# Interface chemistry of a minibinder against a DUF7041 protein

The binder covered a mostly helical surface of a DUF7041 domain-containing protein from Pleocyemata, where exposed hydrophobic side chains lay among acidic residues and stretches of loop.

The target sequence, possibly a single domain of the protein, was: METPASYSTPFTLGRALSAAVTQVQLPPFSTIDTPTWFRQAEAQFRLKRVTNATTRADHVLSAIPDEIFPRISEWLECKGDDAIEYADLKAYLLQRFTPLPVA

The starting minibinder, of 77 residues, was: SNLTPKERKLRVKKLKVLARVAKYDAKEFQKENPKYVPATKRLEILIKAIKNANDEELIDIIKEFKEILEEFKKLAQ

Predicted structure:
Amino acid sequence: METPASYSTPFTLGRALSAAVTQVQLPPFSTIDTPTWFRQAEAQFRLKRVTNATTRADHVLSAIPDEIFPRISEWLECKGDDAIEYADLKAYLLQRFTPLPVA
Amino acid sequence: SNLTPKERKLRVKKLKVLARVAKYDAKEFQKENPKYVPATKRLEILIKAIKNANDEELIDIIKEFKEILEEFKKLAQ
């Protein structure tokens, strides 16, 4: 008898591994001021010399709190198993959480 | 009775993301700390295994991910 409930979560344990090695440190993703969050993230990417677009996207995704991650699930499903590029993810998150000013 | 297929897929996507981030960091760290190379190779193999894992394999994969994280913690001490 399998019990899926034994999947106890520490999906957040990527942070525990990061505490053991030097790595990019992003604050939790902000839905309140998403443009400022991306400016901070990109400063960290430059400081730590992270240039690869799929690597940047994974760091952004890892910074999204578990309370927010399900809210982007439909977009993630549209991407399927393909690697997500940073520019696409950034554009989506800005549109999703920072409505355009009314013209 | 447990996770719906949609909820399971979402958890798998988050697991893949977390494992890839751990791999990126570990590979940078092992450049100057070669004692981490064996654990980093285990992590790379694990990430490839997530892609096509069934439910039973995912249980084993999550257990092994936790073991790899504990190994990194021990090596960092």
């Amino acid at each position: 008898m399998e019990t899926p409930a034994s999947y106890s979560t520490p999906f957040t344990l990527g942070r525990a591994l990061s505490a053991a090695v030097t790595q990019v440190q992003l604050p939790p993703f902000s839905t309140i001021d998403t443009p400022t969050w991306f400016r901070q993230a990109e400063a960290q990417f430059r400081l730590k010399r992270v240039t690869n677009a799929t690597t940047r996207a994974d760091h952004v995704l890892s910074a999204i709190p578990d309370e927010i991650f399900p809210r982007i699930s439909e977009w993630l499903e549209c991407k399927g198993d393909d690697a997500i590029e940073y520019a696409d993810l950034k554009a989506y998150l800005l549109q999703r959480f920072t409505p355009l000013p009314v013209a | 009775s447990n996770l719906t297929p949609k909820e399971r897929k979402l958890r798998v996507k988050k697991l893949k993301v977390l494992a890839r981030v751990a791999k990126y960091d570990a590979k940078e760290f092992q450049k100057e700390n070669p004692k981490y190379v064996p654990a980093t190779k285990r992590l790379e193999i694990l990430i490839k295994a997530i892609k096509n894992a069934n439910d039973e394999e995912l249980i084993d994969i999550i257990k092994e991910f936790k073991e790899i994280l504990e190994e990194f913690k021990k090596l960092a001490q």

All structures and outcomes were computed rather than measured, so every effect on binding should be read as a prediction. Binder helix 1 made most of the starting contacts, while helix 3 rested against target L13 and L17. Each mutant was built from, and compared with, the incumbent, meaning the best design up to that point.

## Helix 1 and the following loop

The mutant K13->P/R20->E was predicted to be very harmful. Binder K13 had lain against target L76 and hydrogen-bonded to the G80 backbone, while binder R20 had formed a salt bridge with target D58. The mutant could not be placed reliably. Proline may have distorted the helix and glutamate may have repelled D58, but their effects could not be separated.

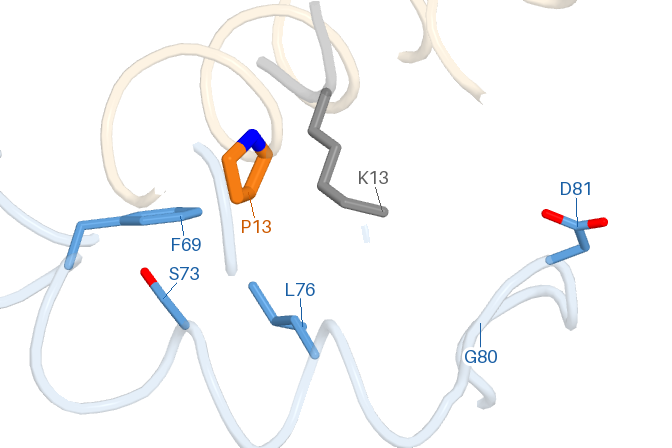
K13->P near target S73, L76 and G80, with the old side chain in gray, the new one in orange and target residues in blue. The close-ups each come from a single predicted structure, whose polar contacts are dashed; the description keeps to bonds found in a majority of the models.

With Y24->T/K66->I, predicted binding was reduced. Threonine kept the contact with target T55 but lost the tyrosine's packing and hydrogen bond with target D58. The binder shifted, its K13 reaching target E77 and its F72 leaving target L17. Position 66, on helix 3, made no lasting contact either way, which suggested, without proving, that the shorter side chain at 24 was responsible.

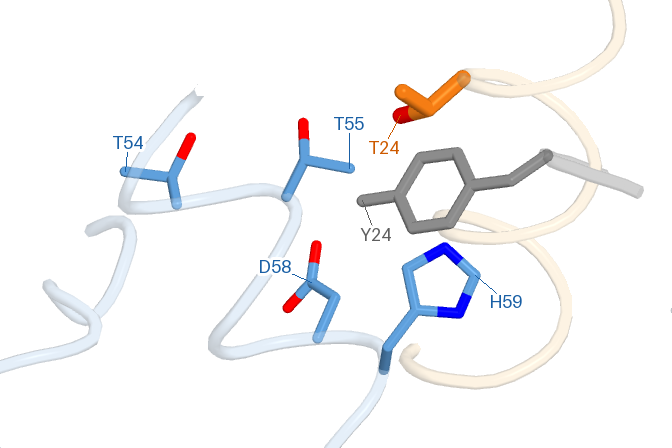
Y24->T beside target T55, D58 and H59.

The modelled interaction became much weaker with L10->A/K14->H. Binder L10 had covered target F69, P70 and S73, and binder K14 had paired with target D66, bonded to the I64 backbone and leaned on F69. No dependable binding arrangement emerged. Alanine offers little hydrophobic surface, and histidine is shorter than lysine and mostly neutral, so either change could have loosened this end of the helix.

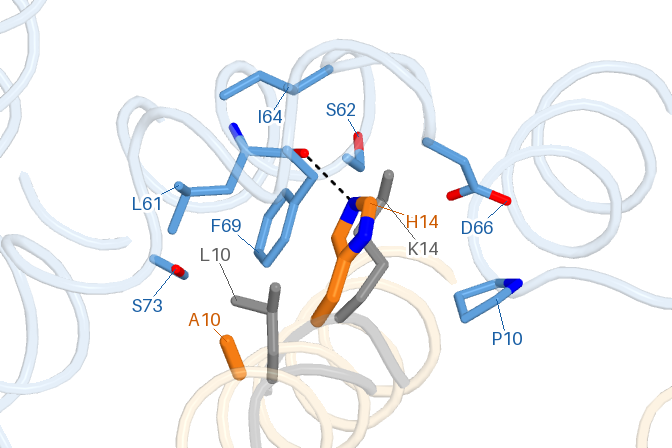
L10->A/K14->H among target I64, D66, F69 and S73.

N33->H was predicted to be harmless but brought no gain, and it was not kept. Neither side chain at this loop position engaged the target steadily. New contacts elsewhere, from binder L18 to target P10 and binder F65 to target L17, made no evident difference.

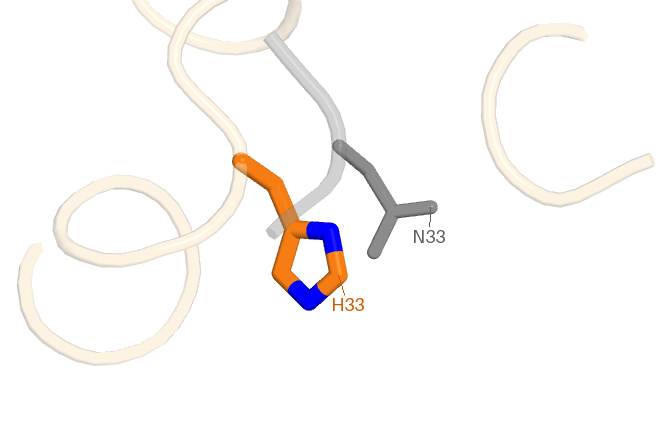
N33->H, with no target residue near enough to draw.

Predicted binding fell with L10->V/L18->W. Valine retained target F69 and P70 but lost S73, while tryptophan kept target F11 and exchanged S62 for P10 and G14. The binder moved, and its F72 parted from target L17. The bulky indole may have displaced the helix, although the smaller valine could also have contributed.

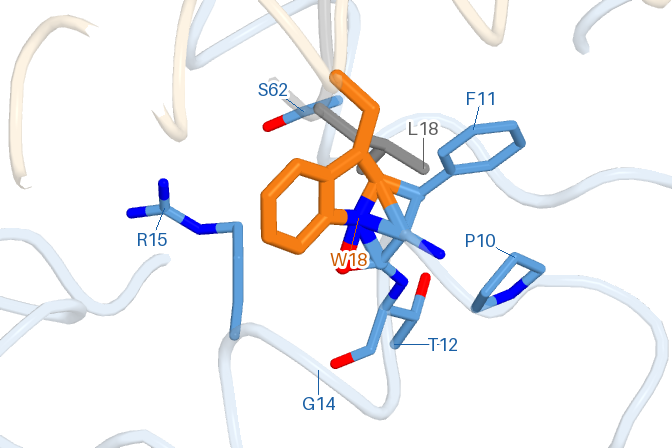
L18->W near target P10, F11, G14 and S62.

V21->G greatly reduced predicted binding. Binder V21 had sat against target D58 and H59 in the middle of the interface, and without it the binder found no convincing placement. Glycine probably both left a gap and destabilized helix 1.

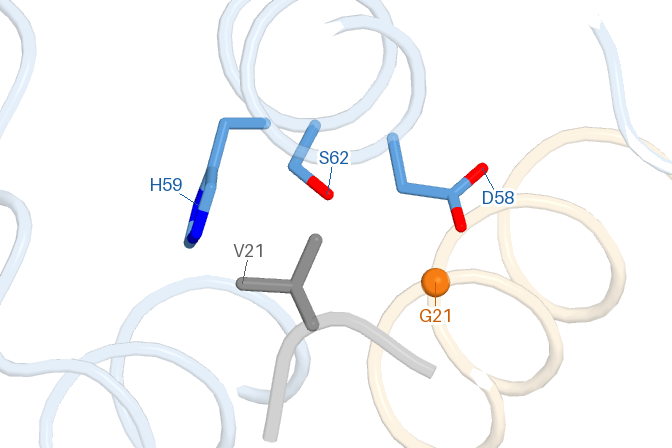
V21->G opposite target D58, H59 and S62.

## The hydrophobic flank

L69->A left predicted binding essentially unchanged and was not adopted. On helix 3, alanine still touched target L17 but no longer reached L13. As the binder resettled, its D25 and Y36 met target V21 and its I68 met target L17, which may have offset the loss.

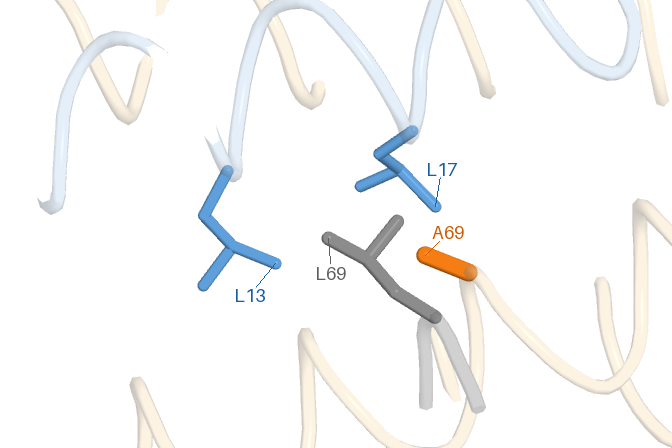
L69->A beside target L13 and L17.

L15->Y was predicted to be harmful. The leucine, on helix 1, had made no persistent contact, whereas tyrosine reached target P10, as did binder K14 and L18 in the shifted complex. Binder Y24, however, lost its packing and hydrogen bond with target D58. Added contact on the flank seemed to come at the expense of the fit farther along the helix.

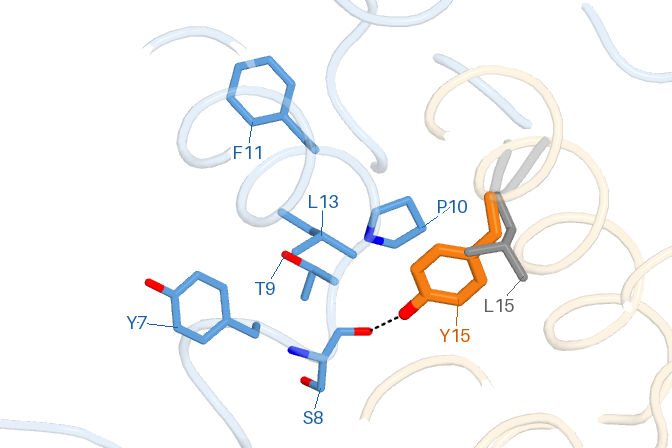
L15->Y near target T9, P10 and F11.

## The periphery of the interface

With E56->H, predicted binding improved, and this mutant became the incumbent. Neither residue at this helix 3 position touched the target consistently, although the binder settled differently. Removing a negative charge may have helped, but the contacts did not explain the gain.

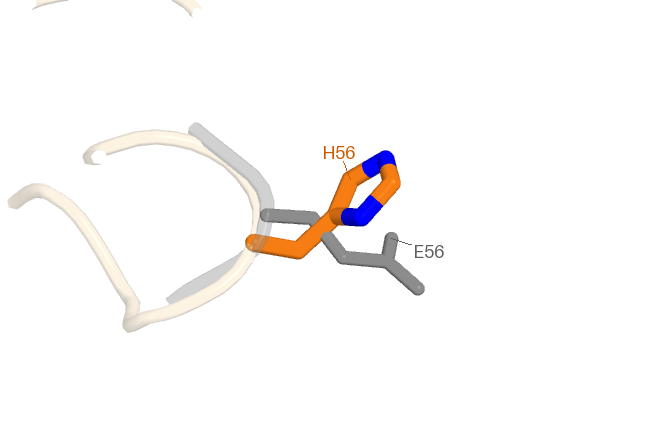
E56->H, with the old binder overlaid on the new pose and no target residue within drawing range.

K27->L made no appreciable difference to the modelled interaction and was set aside. This helix 1 position had no regular target partner before or after. The binder shifted and its D25 gained a hydrogen bond to the backbone of target T22, without net benefit.

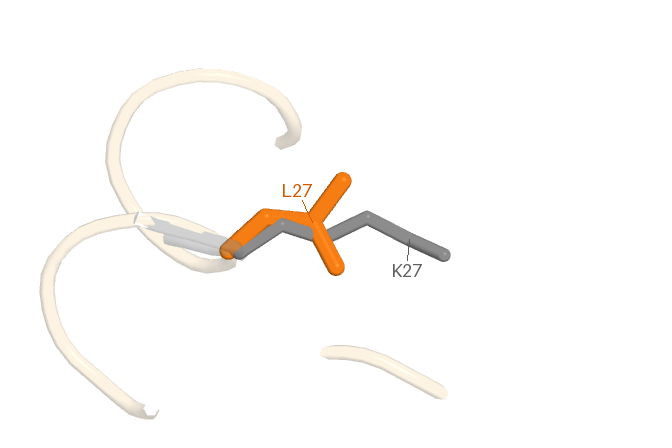
K27->L, with the old binder superposed on the new pose and no target residue close by.

The modelled interaction weakened with K31->E. Position 31, also on helix 1, likewise lacked stable contacts, and binder D25 even gained a hydrogen bond to target T22. The added negative charge might have been unfavorable, but no lost contact accounted for the result.

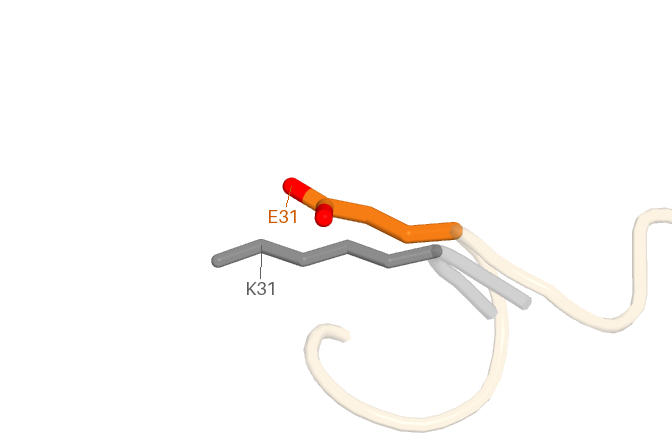
K31->E, with the old binder laid onto the new pose and the target too distant to draw.

For K66->E, predicted binding was about the same, so the lysine stayed. In the incumbent, binder K66 hydrogen-bonded to target S6, whereas glutamate rested against target L13. The trade appeared even, showing that added negative charge was not penalized everywhere.

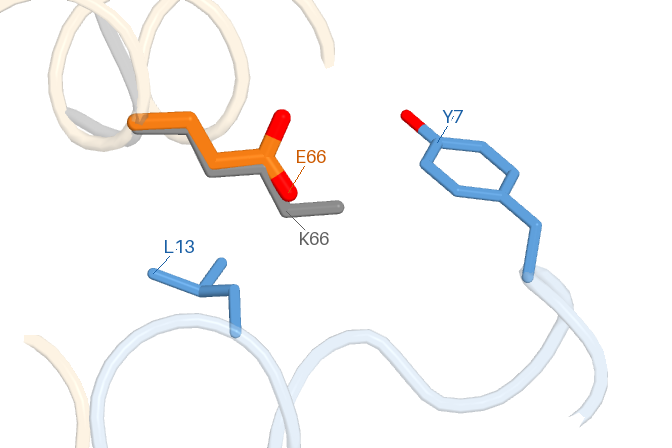
K66->E near target Y7 and L13, with the old binder overlaid on the new pose.

## Polar contacts with the target's loops

D25->N was predicted to be helpful and was carried forward alongside E56->H. Aspartate had merely leaned on target Q23. Asparagine nestled against target V21 and T22 and hydrogen-bonded to T22, H59 and the Q23 backbone. Nearby, binder Y24 gave up target D58 for V50 and H59, and binder E28 reached target Q23. Unlike a carboxylate, an amide can donate hydrogen bonds as well as accept them, which probably let it bridge the target's loop and helix.

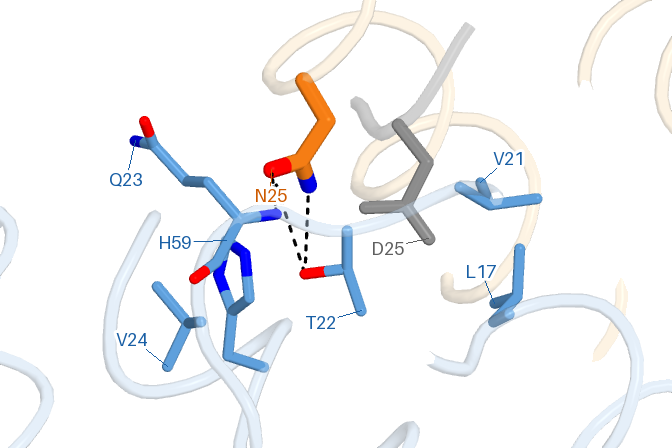
D25->N among target V21, T22, Q23 and H59.

The modelled interaction grew stronger with R11->G/K13->R, and both changes entered the incumbent. Binder R11 had lain against target F11, while glycine only grazed P10 and F11. Arginine at 13 preserved the lysine's packing against target L76 and its bond to the G80 backbone, and added a bond to the L76 backbone. A guanidinium group suits neighboring carbonyls, but the gain could not be assigned to either change alone.

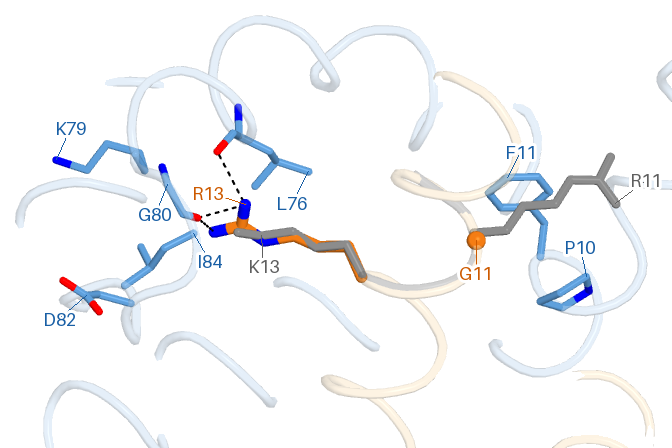
R11->G/K13->R with target P10, F11, L76 and G80.

## Helix 3 and the early turns of helix 1

I62->S sharply reduced predicted binding. Isoleucine had rested on target P10, whereas serine only brushed target L13. Binder L18 also lost target L17, and binder N25 lost its packing with target T22 and its bond to the Q23 backbone, though it now lay against Q23. A hydrophobic side chain here may have helped seat both helices.

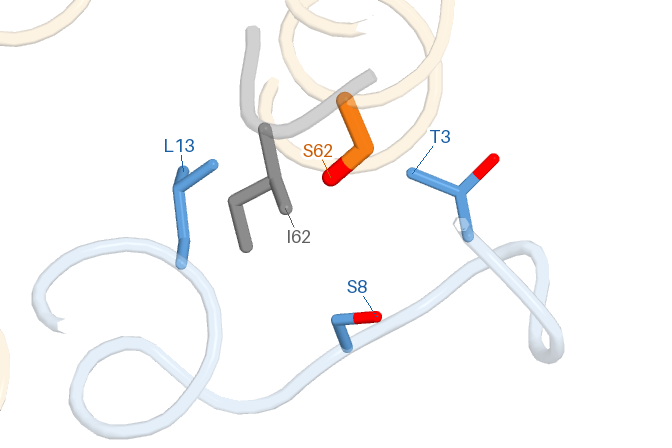
I62->S near target T3, S8 and L13, with the old binder superposed on the new pose.

R13->L was predicted to be harmful. Leucine met target F69, abandoning the contact with L76 and the backbone bonds to L76 and G80. This single change suggested that the site preferred a long hydrogen-bond donor to a purely hydrophobic group.

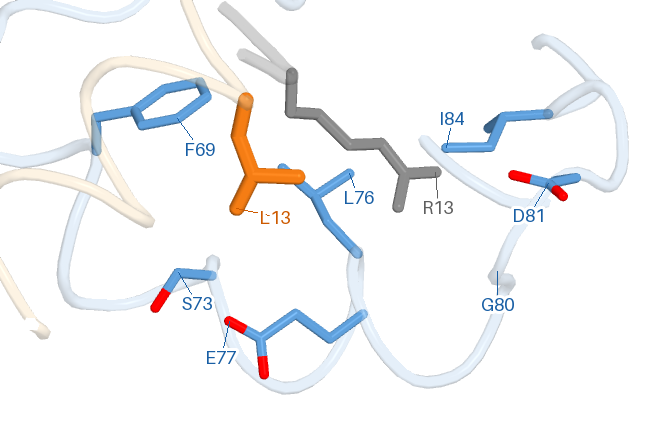
R13->L among target F69, L76 and G80.

Predicted binding declined with K66->L. The lysine now only skimmed target L13, and leucine made fuller contact with it, but binder N25 lost its hydrogen bond to target H59. Since glutamate had touched L13 without benefit, that contact seemed worth little, and the distant loss may have outweighed it.

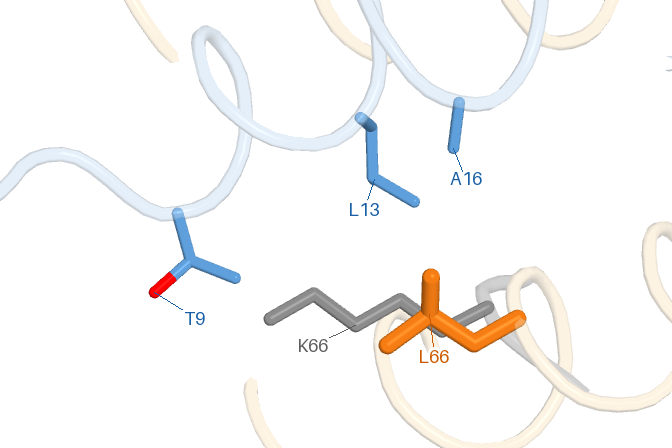
K66->L beside target T9, L13 and A16.

F65->L/A76->P made the modelled interaction far weaker. Position 65 switched from target L13 to L17, and proline lost the alanine's contact with target A20. Despite some new packing, helix 1 also suffered: binder L18 left target L13, binder V21 left target L17, and binder N25 lost its bond to the target Q23 backbone. The missing aromatic ring, a proline-distorted helix end, or both could have been responsible.

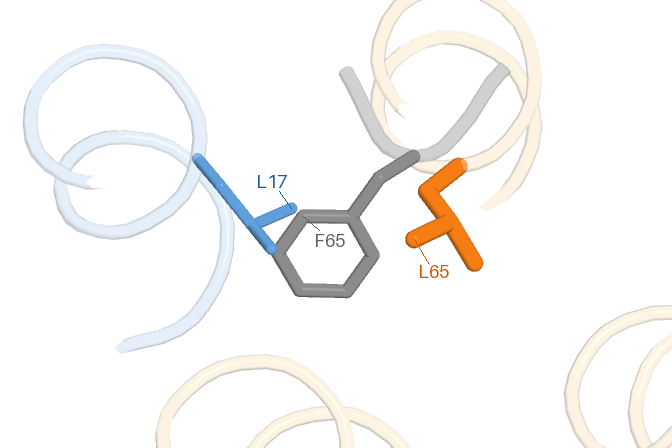
F65->L beside target L17, with the old binder laid onto the new pose.

K9->T/K14->E was predicted to be severely harmful. Threonine lost the contact that binder K9 had made with target E77. Glutamate at 14 kept target F69 and formed a salt bridge with target R15, but it forfeited the I64 backbone bond and put a negative charge beside its predecessor's partner, D66. Binder L18 and V21 also lost target L17. The charge reversal was the likelier cause, although it was not tested alone.

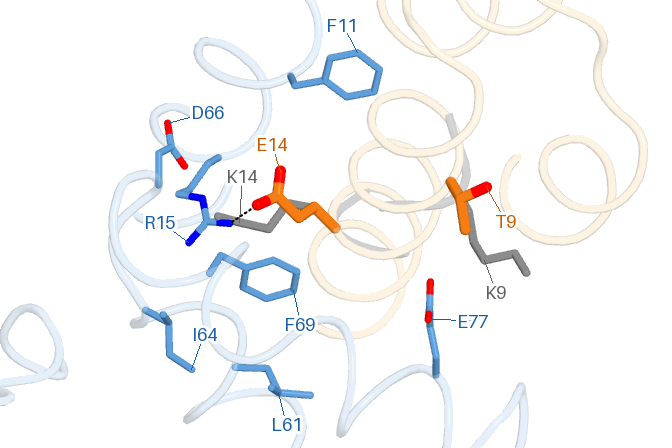
K9->T/K14->E with target R15, I64, D66, F69 and E77.

## The interface as a whole

The best design carried R11->G/K13->R/D25->N/E56->H. Its interface was modelled with confidence, and its predicted binding was much improved over the start.

Its sequence was: SNLTPKERKLGVRKLKVLARVAKYNAKEFQKENPKYVPATKRLEILIKAIKNANDHELIDIIKEFKEILEEFKKLAQ

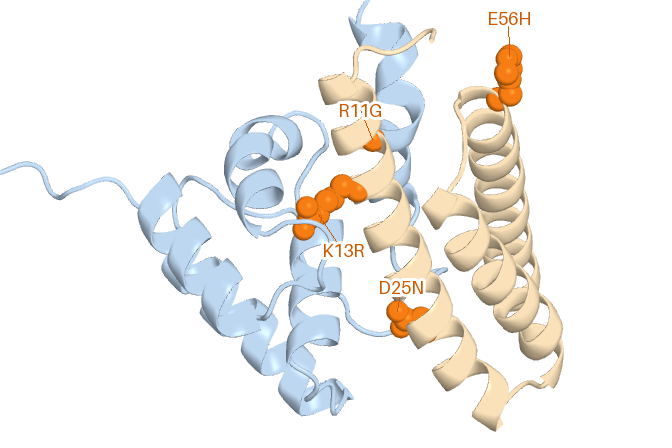
The final complex, with the target in pale blue, the binder in pale orange and side chains that differ from the start as orange spheres.

The predictions favored a binder whose helix 1 carried the interface through a hydrophobic stripe of L10, V17, L18 and V21, extended by Y24 and F29. Around it they favored long basic side chains: binder R13 for the backbone of target L76 and G80, binder K14 for target D66, and binder R20 for target D58, although the evidence for the latter two came from paired changes. At binder position 25, a neutral amide suited target T22, Q23 and H59 better than an acid. Helix 3 supplied hydrophobic support, most clearly through I62 and possibly through F65, while position 69 tolerated alanine.

The predictions argued against glycine at binder position 21, serine at 62, tyrosine at 15, and leucine at 13 or 66. Less directly, they disfavored prolines in the contacting helices, acids facing target D58 or D66, smaller residues at binder positions 10 and 24, and tryptophan at 18. Extra contact at the edge was generally not favored when it cost an established hydrogen bond elsewhere.